A tryptophan on one of the target's strands, flanked by a second tryptophan and a patch of aliphatic side chains, is the landmark of this site. The target is a Roseobacteraceae protein annotated as dihydrodipicolinate reductase, possibly just one domain of it, and the binder is a nanobody. Every structure and binding effect here comes from prediction, and none from measurement.

Target sequence: MSNRVAVTIAAAAALLVPQVAQAELKRIEDKSEFMQMVQGKTLSRPLVRLTVTADGRITGRGVTWDVTGSWDWKNGFFCRDLNWGGDDLGYNCQAVLANGSEMRFIADQGAGQSADFRLR

Starting nanobody: QVQLQESGGGLVQAGGSLRLSCAVSGSDFSSLDFDWYRQAPGKQRELVASLNRAGRTLYADSVKGRFTITRDNAKNTVYLQMNSLKPEDTAVYYCHAAKVPDLMPGDIYSYWGQGTQVTVSS

Modelled complex:
Amino acid sequence: MSNRVAVTIAAAAALLVPQVAQAELKRIEDKSEFMQMVQGKTLSRPLVRLTVTADGRITGRGVTWDVTGSWDWKNGFFCRDLNWGGDDLGYNCQAVLANGSEMRFIADQGAGQSADFRLR
Amino acid sequence: QVQLQESGGGLVQAGGSLRLSCAVSGSDFSSLDFDWYRQAPGKQRELVASLNRAGRTLYADSVKGRFTITRDNAKNTVYLQMNSLKPEDTAVYYCHAAKVPDLMPGDIYSYWGQGTQVTVSS
């Protein structure tokens, strides 16, 4: 078999390597379901680690600075205030999508920017 | 694309002073947070000083009272004033910038300069 056929066989072997599949993210509209997923976990992404607790607090770290904040659940949205190293990041209500290991927050009630966190 | 260029390094006697500069281009300077890191040969890179866009500063314990981080928005430049230098301060010093519009959600961008050597002789 020519080198192109060997590359094709290697490409077929690469096609036999399972794609890294993320489990489908599900929209979370229920506060108690949200809390079940985040309780005892760290929301993690590069340079950011956050903890969301049932008492309505957010704590953590962004880059080198501490994060503090508050949250509540309103009309199917995660609504939060954050302060980051003395910088007030303001109030925003967010759509939440999740699976067993990841959580996506979408600003502006689902119309804005998004970010994915790992649940650890 | 944000670019950072350090300058002002060199050889200095113990007890002396240097001022490092970090010239910033390619982004809105006022929206960035800044850090200085250093790396001595065979050691891990360590945080030296931080300055965020809210005007807050942090310093490593080893440099508190001797080093000062500042910014000049008109010149798009971050400074590290280093006084009372010690041989232990010998390292390559790196400027670091972060663009973090929001933490939850939002993209986070990190940018590094190429470094400037500081050598403190005893």

Numbering runs sequentially along each chain, with no antibody scheme. The landmark is the target's Trp84, and its neighbour is Trp65. The nanobody's CDR2 lies over Trp65, while CDR3 reaches from Trp84 to the target's Phe78, Phe105 and Arg45. Mutations are always in the nanobody, and the baseline is the best design so far.

The first mutant combines Arg53→Lys in CDR2 with Ala98→Met and Leu103→Glu in CDR3. Arg53 forms a salt bridge with the target's Asp87, Ala98 grazes Val63, and Leu103 rests against Gly62, Val67, Trp84 and Leu89. With these mutations, predicted binding weakens. Lys53 keeps the bridge and Met98 packs against Val63, but Glu103 gives up the hydrophobic contacts and sits near the target's like-charged Asp108. The bridge from the nanobody's Asp102 to the target's Arg80 also goes. The glutamate is the likeliest culprit, though it is not tested alone.

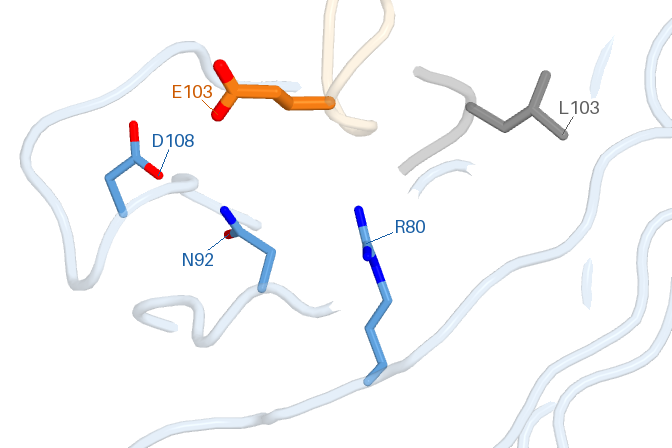
Leu103→Glu near the target's Arg80, Asn92 and Asp108, with the old binder laid onto the new pose, the old side chain gray, the new one orange and target residues blue. These views use one predicted model apiece and draw its polar contacts as dashes; the text goes by what most predictions agree on, which may be fewer bonds.

Next come Leu51→Gln in CDR2 and Gly106→Ser in CDR3. Leu51 only brushes the target's Trp65, and Gly106 makes a backbone hydrogen bond to Arg45. Following these mutations, predicted binding is sharply reduced. No reliable pose emerges, so there are no contacts to read. The loop may need glycine's conformational freedom, but either change could be responsible.

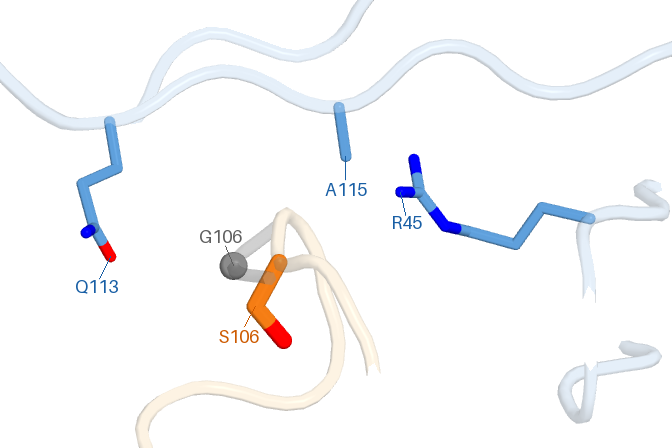
Gly106→Ser beside the target's Arg45, Gln113 and Ala115.

Leu58→Phe, Asp102→Ala and Leu103→Ala alter a CDR2 contact with the target's Trp65, the bridge to Arg80 and the leucine against Trp84. Relative to the baseline, they lower predicted affinity. Phe58 still meets Trp65, but the pose shifts: Ala102 bonds through its backbone to Arg80 and Gln94, Ala103 moves to Ser114, and the nanobody's Pro105 leaves the target's Phe105, Ala107 and Gln113. Removing a charge and a hydrophobic anchor together probably lets CDR3 slide.

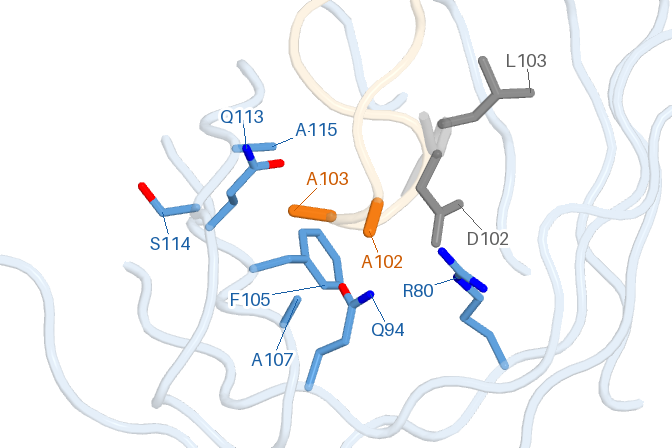
Leu103→Ala and Asp102→Ala, old binder laid onto the new pose, with the target's Arg80, Gln94, Phe105 and Ser114.

Asp35→Thr, Asn52→Tyr and Val100→Trp change one residue in each CDR. Asp35 lies at the fringe of the target's Thr64, Asn52 packs against Trp65 and hydrogen-bonds to the Gly85 backbone, and Val100 touches Trp84. With this trio, modelled binding weakens greatly. The complex cannot be placed with confidence. Two large new rings could crowd the target's tryptophans, but that is conjecture.

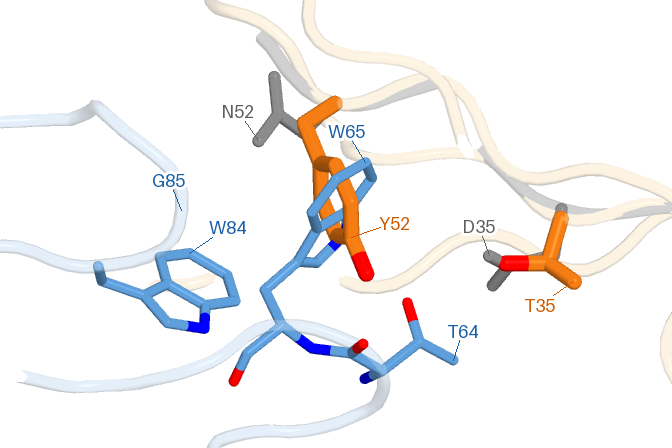
Asn52→Tyr and Asp35→Thr, laid onto the earlier pose, with the target's Thr64, Trp65, Trp84 and Gly85.

Leu58→Phe returns with Asp102→Asn, again changing the residues that meet the target's Trp65 and Arg80. Following the pair, predicted binding falls steeply, and no dependable pose is found. Asparagine has aspartate's shape without its charge, which casts suspicion on the lost salt bridge, although the phenylalanine cannot be cleared.

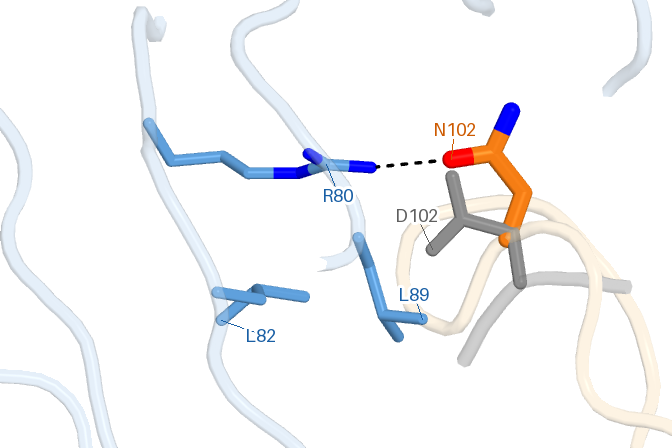
Asp102→Asn among the target's Arg80, Leu82 and Leu89.

Leu51→Tyr, Asn52→Tyr and Asp102→Trp put aromatics in place of a marginal contact with the target's Trp65, the hydrogen bond to Gly85 and the bridge to Arg80. Against the baseline, they lower expected affinity drastically. The pose is again unresolved. Two polar anchors are exchanged for bulk at once, and their effects cannot be separated.

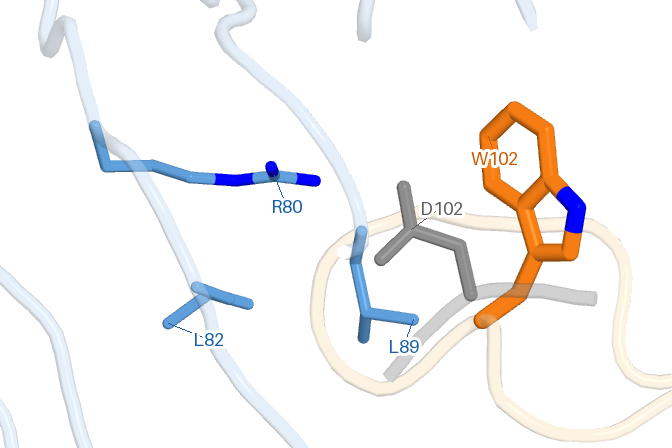
Asp102→Trp with the target's Arg80, Leu82 and Leu89.

Pro105→Ser and Asp107→Pro both lie in CDR3. Pro105 sits against the target's Phe105, Ala107 and the stretch from Gln113 to Ala115, whereas Asp107 hardly reaches Arg45. With these two, predicted binding improves greatly, and the mutant becomes the baseline. Ser105 touches only Ala107 and Ser114, and Pro107 skims Gln113, so their own contacts explain little. The neighbours adjust, however: the nanobody's Asp102 gains a backbone hydrogen bond to Arg45 and Leu103 reaches Leu82, though Met104 loses its backbone bonds to Arg80 and Gln94. Moving the proline may favor a better-fitting loop shape, with the credit belonging to the pair.

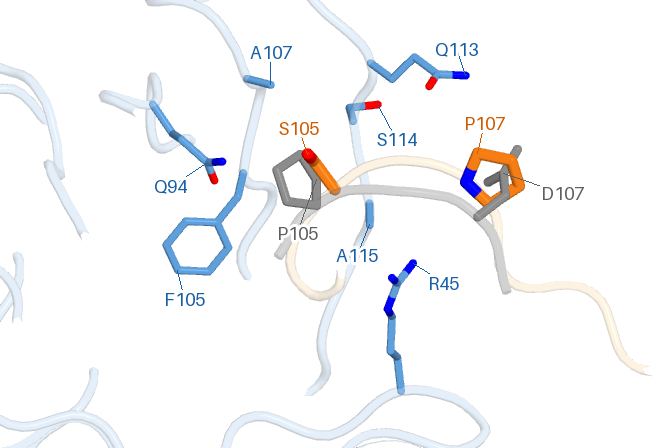
Pro105→Ser and Asp107→Pro with the target's Arg45, Phe105, Ala107, Gln113 and Ser114.

On this background come Asn52→Tyr, Asp102→Trp and Gly106→Leu. Asn52 holds the target's Trp65 and Gly85, Asp102 engages Arg80 and Arg45, and the Gly106 backbone bonds to Arg45 and Ser114. Following the three mutations, computed binding is severely reduced, with no trustworthy pose. Each puts a larger side chain at a hydrogen-bonding position, and any could be disruptive.

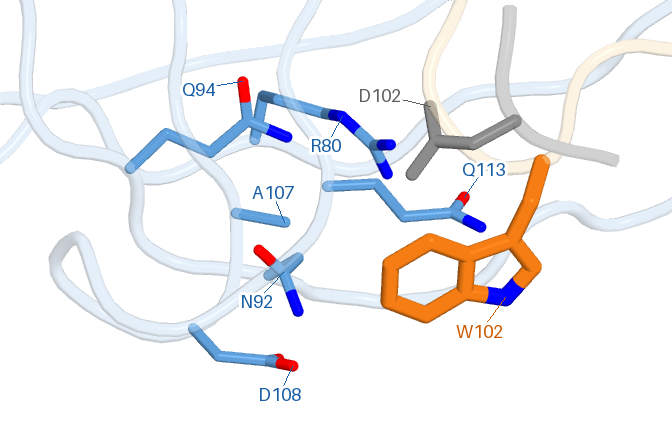
Asp102→Trp near the target's Arg80, Asn92, Gln94 and Asp108.

Leu103→Pro is made alone. The leucine now contacts the target's Val48, Val67, Leu82, Trp84 and Leu89, with a backbone hydrogen bond to Arg45. Compared with the baseline, the mutation raises predicted affinity, and it is carried forward. Proline keeps all those contacts except Leu82. The nanobody's Met104 regains its bond to Gln94, and Asp102 trades its Arg45 bond for packing against Leu89. The ring probably stiffens the loop while still offering a nonpolar surface to this greasy patch.

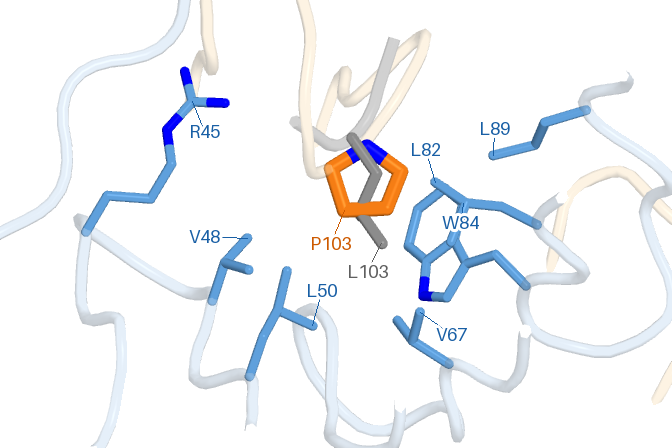
Leu103→Pro amid the target's Arg45, Val48, Val67, Leu82, Trp84 and Leu89.

Asp33→Ile, Ala54→Val and Val100→Leu fall in CDR1, CDR2 and CDR3 respectively. By now Asp33 makes only glancing contact with the target's Trp84, as Ala54 does with Gly85, while Val100 packs against Trp84. With all three, predicted binding improves, and they join the baseline. Ile33 spans Val63, Trp65 and Trp84, Val54 meets Asp87, and Leu100 stays on Trp84. The nanobody's Ser50 also gains a hydrogen bond to Trp65. Replacing a carboxylate with a hydrocarbon beside two indole rings is an attractive explanation, but no mutant isolates it.

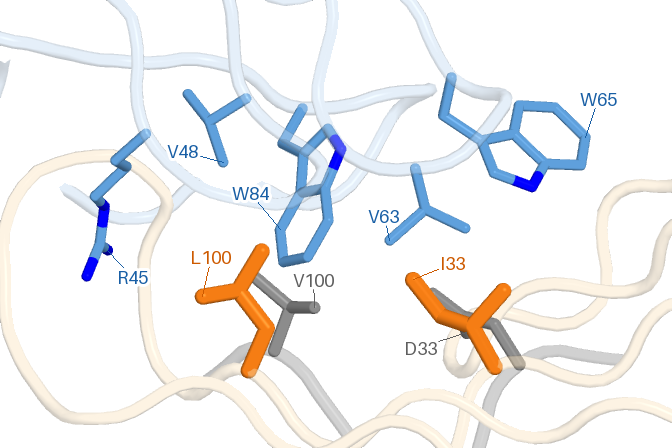
Val100→Leu and Asp33→Ile with the target's Val48, Val63, Trp65 and Trp84.

Pro103→Gln replaces the ring lying against the target's Val48, Val67, Trp84 and Leu89. Following this mutation, predicted binding is reduced. Gln103 leaves that patch for Asn92, its backbone bonding to Arg80 instead of Arg45, and the nanobody's Asp102 loses its salt bridge. A flexible, polar residue seems unable to hold the loop in its hydrophobic seat.

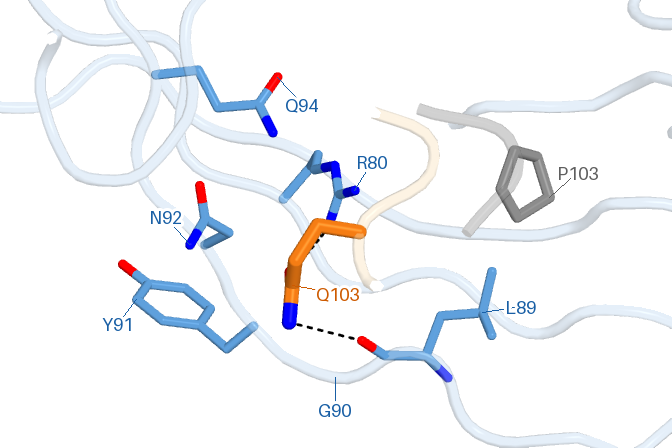
Pro103→Gln, old binder laid onto the new pose, with the target's Arg80, Leu89, Asn92 and Gln94.

Arg56→Tyr changes a CDR2 residue lying across the target's Trp65, Gly85 and Gly86. The mutation keeps predicted affinity near the baseline, and Arg56 stays. Tyrosine covers the same three residues, suggesting that a broad packing surface matters more here than charge.

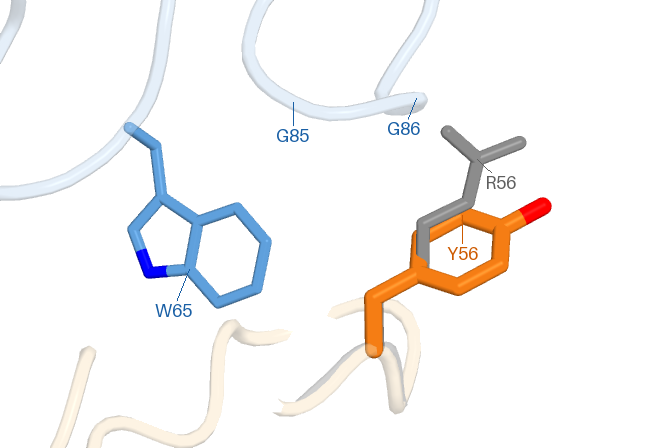
Arg56→Tyr over the target's Trp65, Gly85 and Gly86.

Asn52→Ile changes only the residue that touches the target's Trp65 and bonds to the Gly85 backbone. With it, modelled binding weakens. Isoleucine packs against both tryptophans but cannot make the hydrogen bond, and the nanobody's Ile33 loses Val63 and Trp65. The small amide probably helps seat CDR2, which would also fit the mutants carrying Tyr52.

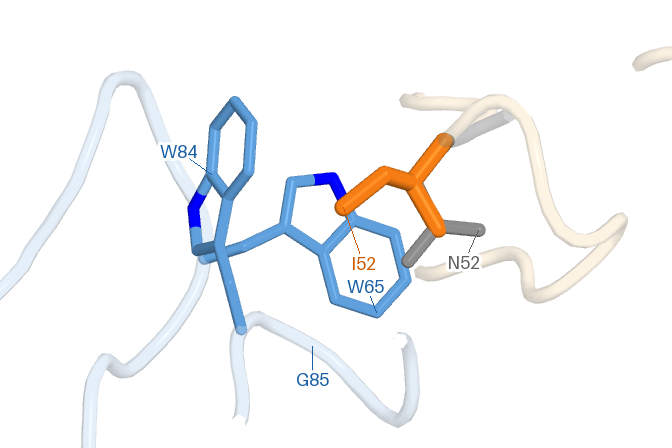
Asn52→Ile beside the target's Trp65, Trp84 and Gly85.

Leu100→Met lengthens a CDR3 side chain resting on the target's Trp84. Following the mutation, predicted binding is essentially unaltered, so leucine is retained. Methionine also reaches the target's Leu47 and Val48, but the nanobody's Asp35 loses a hydrogen bond to Thr64 and Asp102 loses contact with Leu89. The gains and losses may simply cancel.

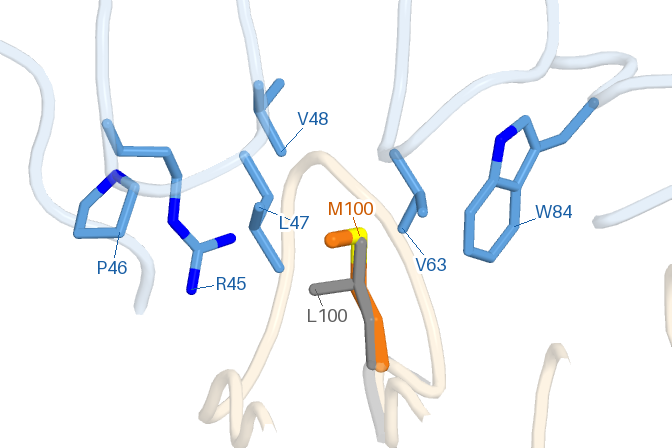
Leu100→Met with the target's Leu47, Val48, Val63 and Trp84.

Pro103→Lys puts a positive charge where proline meets the target's Val48, Val67, Trp84 and Leu89. Relative to the baseline, it lowers predicted affinity sharply. Lys103 turns toward the target's Asn92 and Asp108, and the bridge from the nanobody's Asp102 to Arg80 breaks. As with glutamate and glutamine, the side chain abandons the hydrophobic patch, and a nearby opposite charge apparently does not compensate.

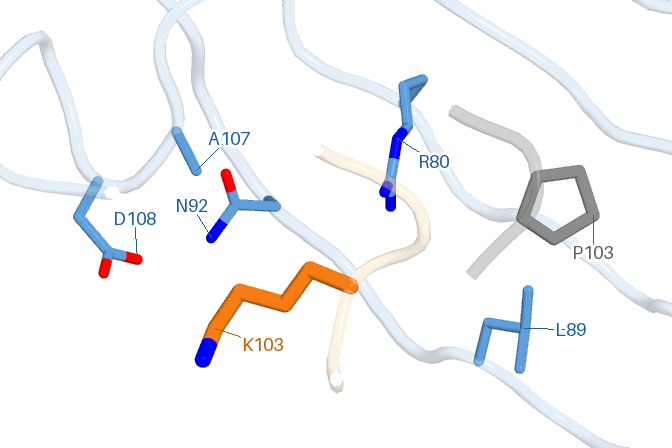
Pro103→Lys, old binder laid onto the new pose, with the target's Arg80, Leu89, Asn92 and Asp108.

The best design overall therefore carries Asp33→Ile, Ala54→Val, Val100→Leu, Leu103→Pro, Pro105→Ser and Asp107→Pro. It is predicted to bind far better than the starting nanobody, through a confidently modelled interface.

Final nanobody: QVQLQESGGGLVQAGGSLRLSCAVSGSDFSSLIFDWYRQAPGKQRELVASLNRVGRTLYADSVKGRFTITRDNAKNTVYLQMNSLKPEDTAVYYCHAAKLPDPMSGPIYSYWGQGTQVTVSS

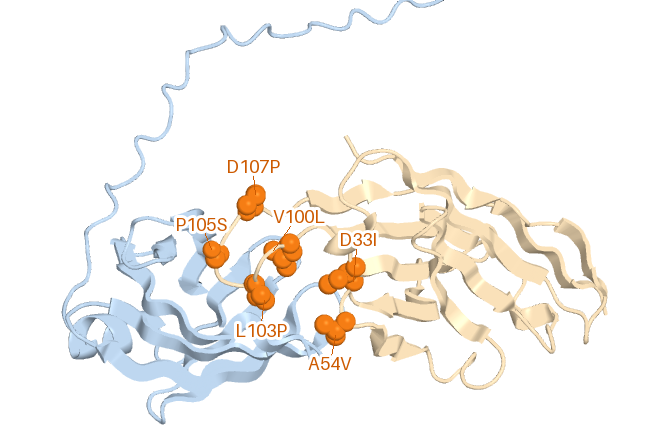
The final complex, with the target pale blue, the nanobody pale orange and side chains that differ from the start as orange spheres.

The predictions favor nonpolar cover for the target's tryptophans and the patch beside them. On the nanobody, that means proline at 103, ahead of leucine, leucine or methionine at 100, and probably isoleucine at 33. Met104, never mutated, fills the neighbouring surface of the target's Leu50, Phe78, Leu82 and Phe105. The nanobody's Ser105 and Pro107 are favored as a pair, with Ser105 bonding to the target's Gln113 backbone in the final model, and position 56 accepts arginine or tyrosine.

Around this core, the models favor keeping the nanobody's polar anchors: Asn52 to the target's Gly85, Asp102 to Arg80, a positive residue at 53 to Asp87, and the Gly106 backbone to Arg45 and Ser114. They argue most directly against polar or charged side chains at 103 and against isoleucine at 52. Aromatics at 52, neutral residues at 102 and any side chain at 106 also look best avoided, though that evidence comes only from combined mutations.